# Mutating a minibinder against Syntaxin-12

A methionine sits on a helical face of Syntaxin-12 from Trichinella, in a patch it shares with leucine and phenylalanine, bordered by polar and charged side chains. An 83-residue minibinder meets this face with helix 1, the loop after it and helix 4. All structures and effects described here are model predictions, untested by experiment.

Target sequence: MEERGIDRSWNYQTDSSDERGKDFNRLSQLVSTQISKISQNVATIQRMVAQLGTTQDSEHLRQNLHEIQHFTHTLSQTTMESLKNLSSLPSPSNASEQRQWKLQRERLTNDFSVVLNNFQAVQRSAAQKEKVSVLRARVDSGIGGNPFNENASELNANVVYDGI

Starting binder: SAAEFAALLLALIPFYFGEPGSLEELEEAARRAKNPELRRQLQEILAAYKRGELSPEEVFSRANKVIKEFQAEEEAEEARRAA

In silico complex, binder last:
């Protein structure tokens, strides 16, 4: 019967504890970096939304706006997965580290919820401004400015956009 | 407590993304809320969702706001006790 491995394996488990601490720090930094990128993208979307309906508005701008929204949505899903991975790490045995990891995960979760809420808000703003600009383009295309017989149906107010 | 608010947010985020089983987890997290008013408001939001009155985005926005309001109130009370 060999009882050698338990005590000596536990002593070498110090390397495993250091590796878990390194994994935690790396995932924590990854989540923090991802949240910062989402926040930066939200600010960029806000600036692009401000250009809708102005002389800076273009099909190219609107395509880029849709692309950055899509990328930011994908980044948000990736961030949720990173946060799940961070939360699934085995707890450290040291009580002080357990508390420190708990507080850091709570902070990152709170920060993530804030940037997601901000992202939602700018997506709503983008959709609203795109809808208004389509209505202006329809009016400017001469539907409302030219002589029609009085029987002309004003179905032109029937603007549909893809809100998926 | 800070742990309770984080648990609510951790349940709310997967629900926003439509993960399977996330509604049940969010309902359970809301039921476990210790503050009766927080619990009532979250359960009301989820009931409206189940009636088809709210989208997942609207649930997230309202629940996030409610959680943050109660978190801020609890932090303010802790600050007064420490003063």

Each design makes one mutation in the best design so far.

## F60L

Predicted binding under F60L is severely impaired. Phe60, on binder helix 4, rests against the target's Leu116 and Asn117; with leucine there, the binder cannot be placed reliably. A smaller, branched side chain probably cannot cover the surface the ring does.

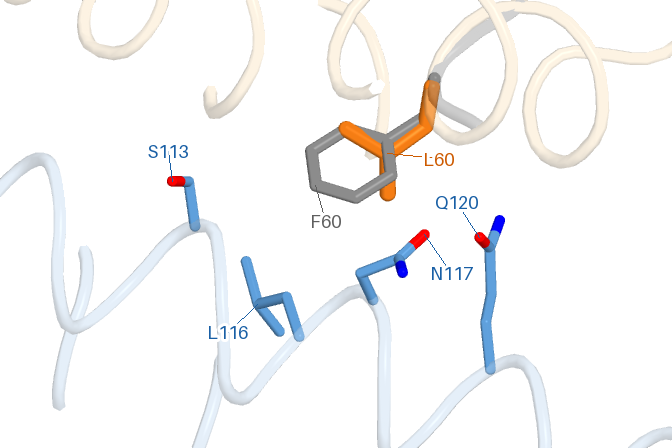
F60L laid onto the earlier pose, with the old side chain gray, the new one orange and target Ser113, Leu116, Asn117 and Gln120 blue. Throughout, dashed lines are the polar contacts of just the one model drawn; only those that persist from model to model count as bonds in the text.

## E19R

Following E19R, the binder is expected to bind far more weakly. Its loop residue Glu19 touches target Met80 and forms a salt bridge with Lys84. Arginine keeps Met80 and pairs with target Glu81 instead, while binder Asn64 and Lys68 lose their hydrogen bonds to target Ser113. Switching partners may pull the binder out of register.

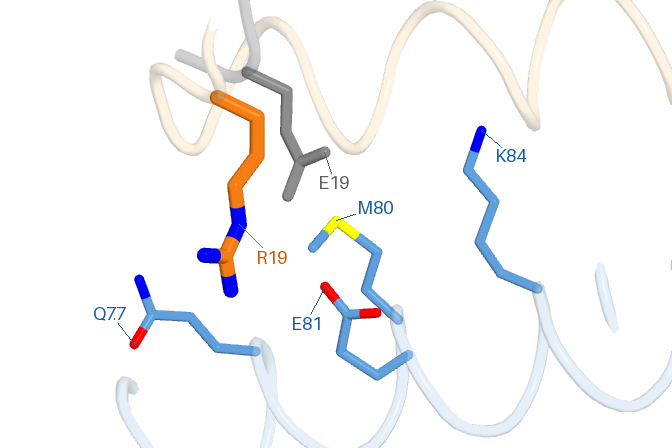
E19R with target Gln77, Met80, Glu81 and Lys84.

## L9R

L9R probably impairs binding badly, the model predicts. Leu9, on binder helix 1, lies against target Asn110 and Ser113, which arginine only grazes. The hydrogen bonds from binder Asn64 and Lys68 to those residues also vanish. Although this spot is polar, it seems to suit compact nonpolar packing better than a long, charged chain.

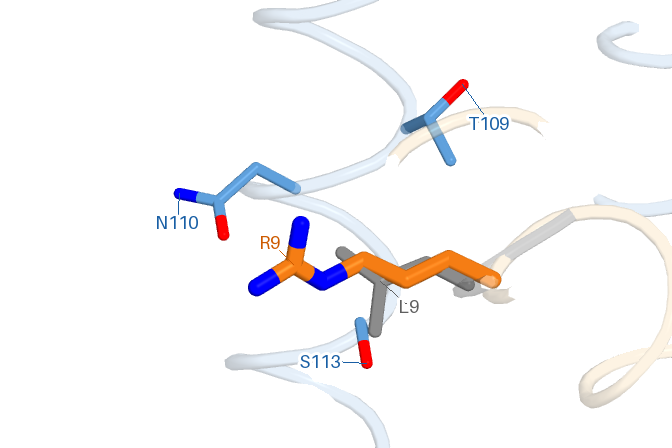
L9R with target Thr109, Asn110 and Ser113.

## N64F

N64F leaves the modelled hold on the target much tighter. Asn64, on binder helix 4, hydrogen-bonds to the backbone of target Ser113, whereas phenylalanine spreads over Ser113, Val114 and Asn117. Elsewhere, binder Pro14 gains contact with target Lys84, while binder Leu9 parts from Asn110 and binder Lys68 loses its bond to Ser113. The surface buried by the ring apparently outweighs these losses. N64F is carried forward.

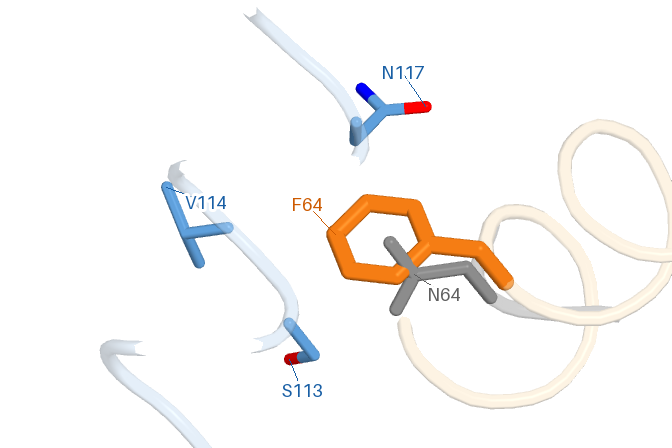
N64F with target Ser113, Val114 and Asn117.

## P14L

In the model, P14L seems to help binding. Proline and leucine at this helix 1 position both touch target Met80 and Lys84. Binder Phe17 trades target His73 for Phe112, and binder Glu57 loses its backbone hydrogen bond to target Gln120. Leucine may fit the nonpolar parts of Met80 and Lys84 better, or steady the helix by restoring the backbone NH that proline lacks. The best design so far now carries N64F and P14L.

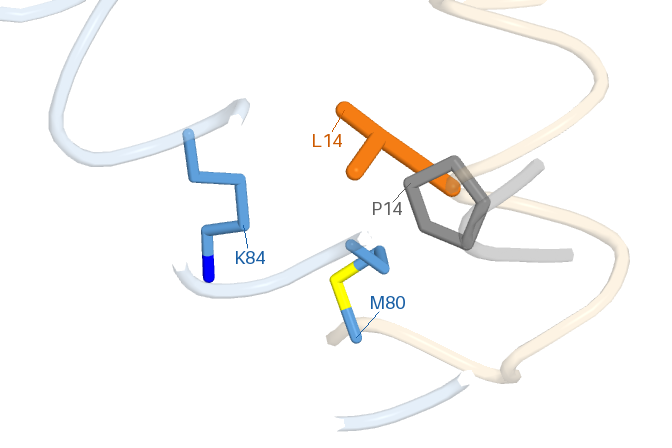
P14L with target Met80 and Lys84.

## F64L

Carrying F64L, the binder is predicted to bind worse than the best design so far. Leucine retains target Ser113 and Asn117 but misses Val114. Binder Leu9 also loses Ser113, and a new hydrogen bond from binder Gln71 to target Asn110 does not compensate. The ring's reach seems to matter beyond its nonpolar character, and Phe64 stays.

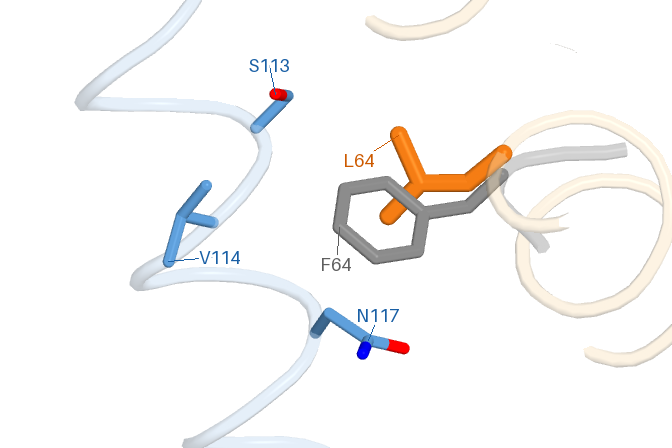
F64L with target Ser113, Val114 and Asn117.

## Q71L

Computed binding under Q71L is preserved. Gln71, on binder helix 4, only brushes target Asn110, and leucine does the same, presumably burying too little to matter. The mutation is not kept.

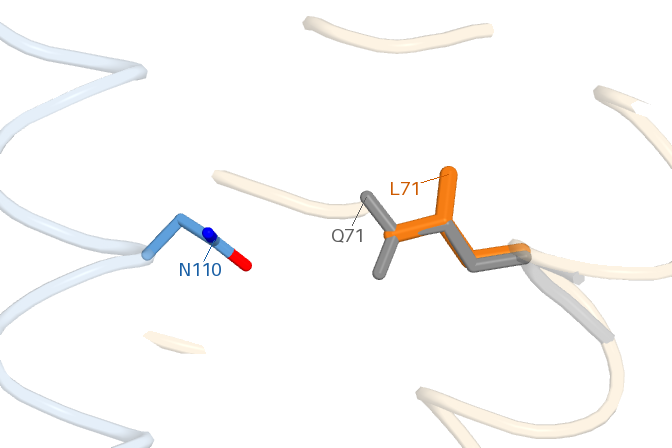
Q71L with target Asn110.

## F17L

Following F17L, the modelled binder binds far more weakly. Phe17, on binder helix 1, nestles among target Ser76, Gln77, Met80, Phe112 and Leu116. The mutant docks differently, with leucine against target Leu83, Lys84 and Thr109. This suggests that the large ring anchors the original arrangement.

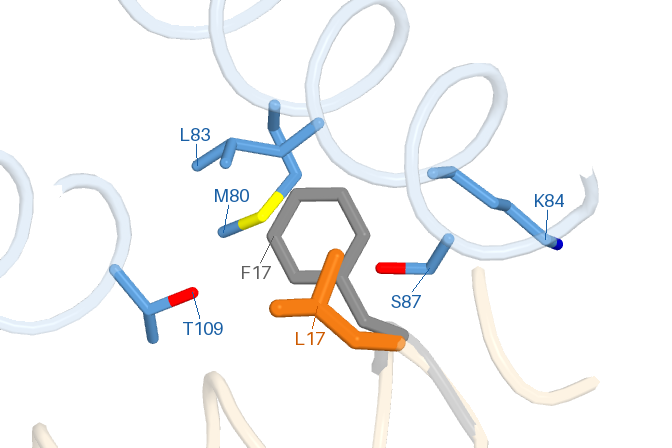
F17L, with the old binder laid onto the new pose, beside target Met80, Leu83, Lys84, Ser87 and Thr109.

## E57P

E57P probably makes no difference to predicted binding. Glu57, on binder helix 4, now makes only glancing contact with target Gln120, as does proline. Its charge appears dispensable, but with nothing gained Glu57 stays.

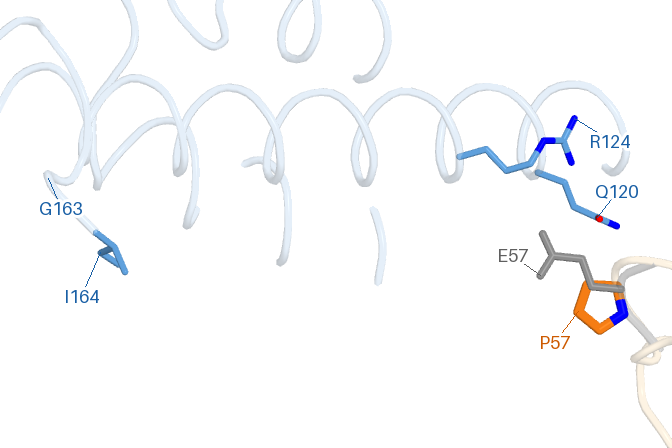
E57P with target Gln120, Arg124, Gly163 and Ile164.

## A3M

A3M leaves the computed hold on the target about as it was. Ala3, on binder helix 1, scarcely reaches target Lys102 and Glu106. Methionine does settle against Lys102, but contact between flexible side chains at the rim is probably worth little. Ala3 is retained.

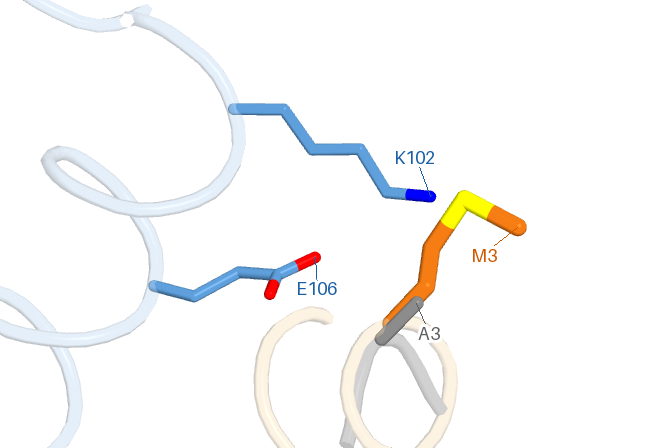
A3M with target Lys102 and Glu106.

## Q71E

Q71E seems neutral for predicted binding. Like the binder's glutamine, glutamate merely skims target Asn110, and the added charge finds no partner. Gln71 remains.

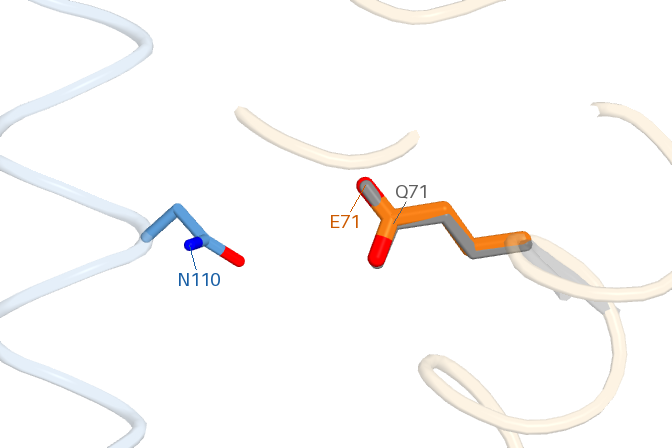
Q71E with target Asn110.

## L10A

Carrying L10A, the binder is expected to bind far worse than the best design so far. Leu10, on binder helix 1, meets target Leu83. With alanine the binder repositions, bringing this residue against target Thr109 and Asn110, with a backbone hydrogen bond to Ser113. A methyl group is likely too short to replace the leucine-to-leucine contact.

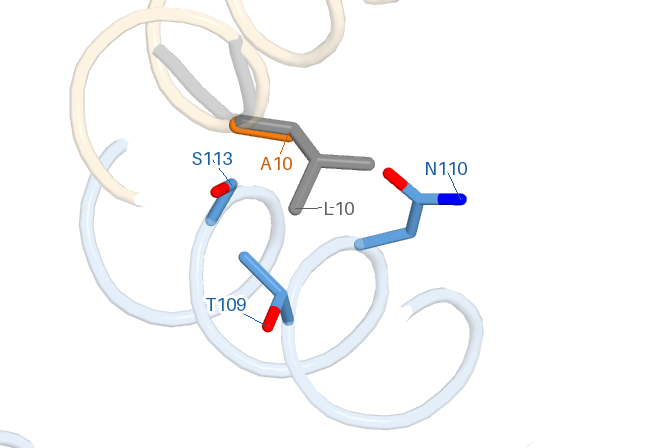
L10A, with the old binder laid onto the new pose, beside target Thr109, Asn110 and Ser113.

## I13M

Modelled binding under I13M is preserved. Ile13, on binder helix 1, contacts target Met80, Phe112, Ser113 and Leu116; methionine exchanges Met80 for Thr109 and keeps the rest. Binder Glu19 also slips off Met80, while binder Gln71 gains a hydrogen bond to target Asn110. A nonpolar chain of similar size seems to serve equally well, and Ile13 stays.

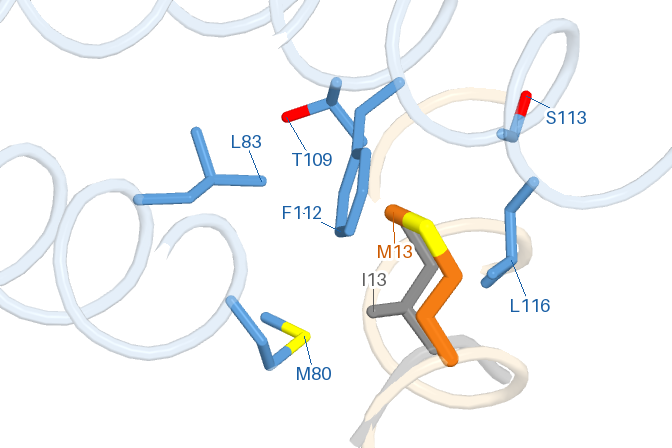
I13M with target Met80, Leu83, Thr109, Phe112, Ser113 and Leu116.

## E57D

Following E57D, the binder is predicted to bind about as strongly as before. Aspartate makes a backbone hydrogen bond to target Gln120, which glutamate hardly contacts. That bond seems to count for little, consistent with its loss under P14L. The mutation is not adopted.

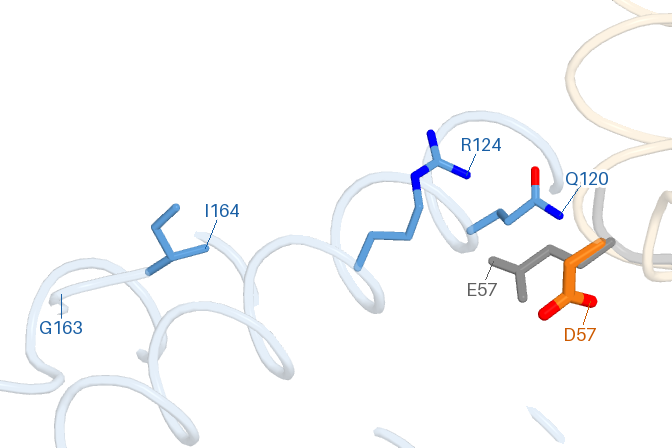
E57D with target Gln120, Arg124, Gly163 and Ile164.

## E57N

E57N probably has no effect on computed binding. Uncharged asparagine stays at the fringe of target Gln120, just as the binder's glutamate does, and is not carried forward.

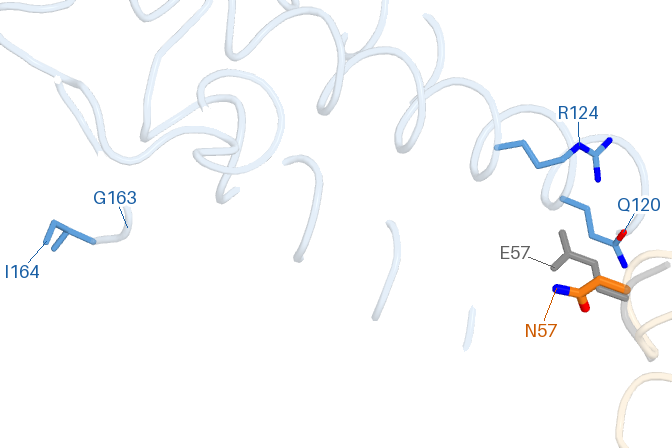
E57N with target Gln120, Arg124, Gly163 and Ile164.

## K68H

K68H leaves the predicted hold on the target much looser. Lys68, on binder helix 4, hydrogen-bonds to target Asn110. With histidine the binder sits differently, and the ring bonds to target Gln120 and leans on it and Arg124. The shorter, stiffer side chain may be unable to reach Asn110 from the original position.

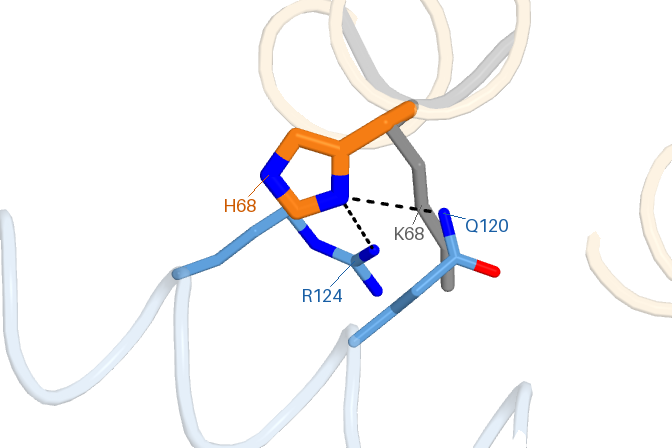
K68H, with the old binder laid onto the new pose, beside target Gln120 and Arg124.

## E57Q

In the model, E57Q looks binding-neutral. Glutamine keeps the length of the binder's glutamate without its charge, and contact with target Gln120 remains marginal. Glu57 is again retained.

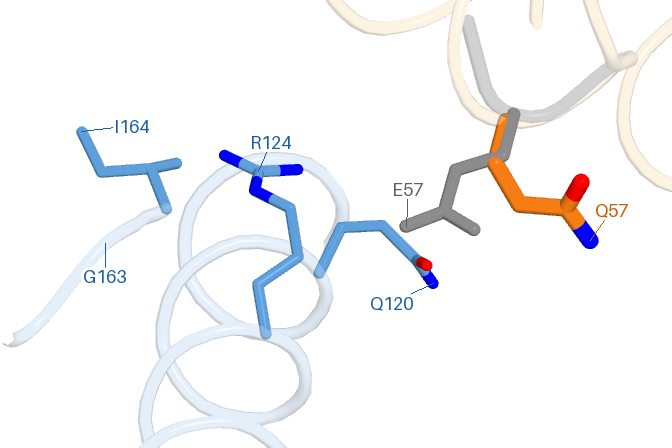
E57Q with target Gln120, Arg124, Gly163 and Ile164.

## I13R

Carrying I13R, the binder is predicted to bind far worse than the best design so far. Where isoleucine fits among target Met80, Phe112, Ser113 and Leu116, arginine yields no dependable complex. Since methionine is tolerated, the likely problem is forcing a bulky charged group into a largely nonpolar patch.

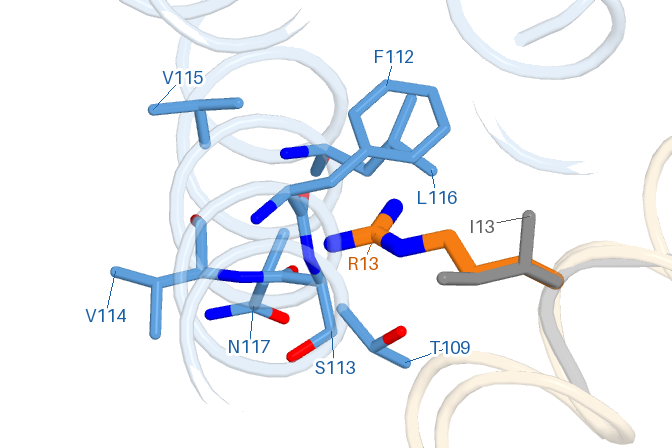
I13R laid onto the earlier pose, with target residues including Thr109, Phe112, Ser113 and Leu116.

## The final design: N64F and P14L

The best design overall carries N64F and P14L. Its interface is modelled with confidence, and its predicted binding is far better than that of the starting binder.

Final binder: SAAEFAALLLALILFYFGEPGSLEELEEAARRAKNPELRRQLQEILAAYKRGELSPEEVFSRAFKVIKEFQAEEEAEEARRAA

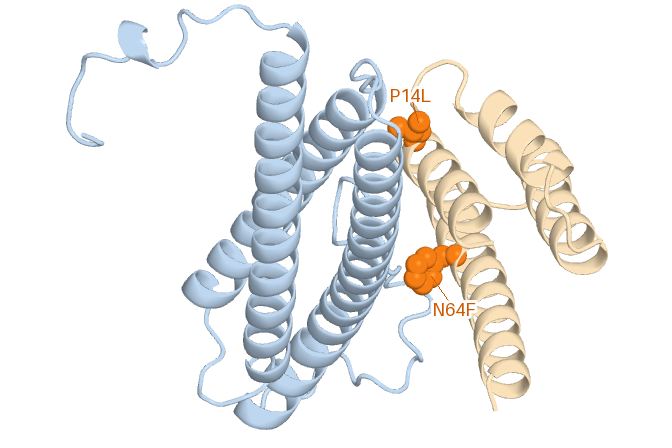
The final complex, with the target pale blue, the binder pale orange and the P14L and N64F side chains as orange spheres.

## What this target wants from a binder

The predictions favor a nonpolar face on binder helix 1, covering target Met80, Leu83, Phe112 and Leu116. That means an aromatic ring at binder position 17, leucine at 10 and 14, and isoleucine or methionine at 13, with Leu9 alongside against target Ser113. On helix 4 they favor phenylalanine over leucine at both 60 and 64, covering the target helix from Ser113 to Gln120. Around this core, they favor keeping binder Glu19 opposite target Lys84 and binder Lys68 within reach of target Asn110.

They disfavor shrinking binder positions 10, 17, 60 or 64, placing arginine at 9, 13 or 19, and placing histidine at 68. Binder positions 3, 57 and 71 lie at the rim and accept every substitution tried, with no predicted gain.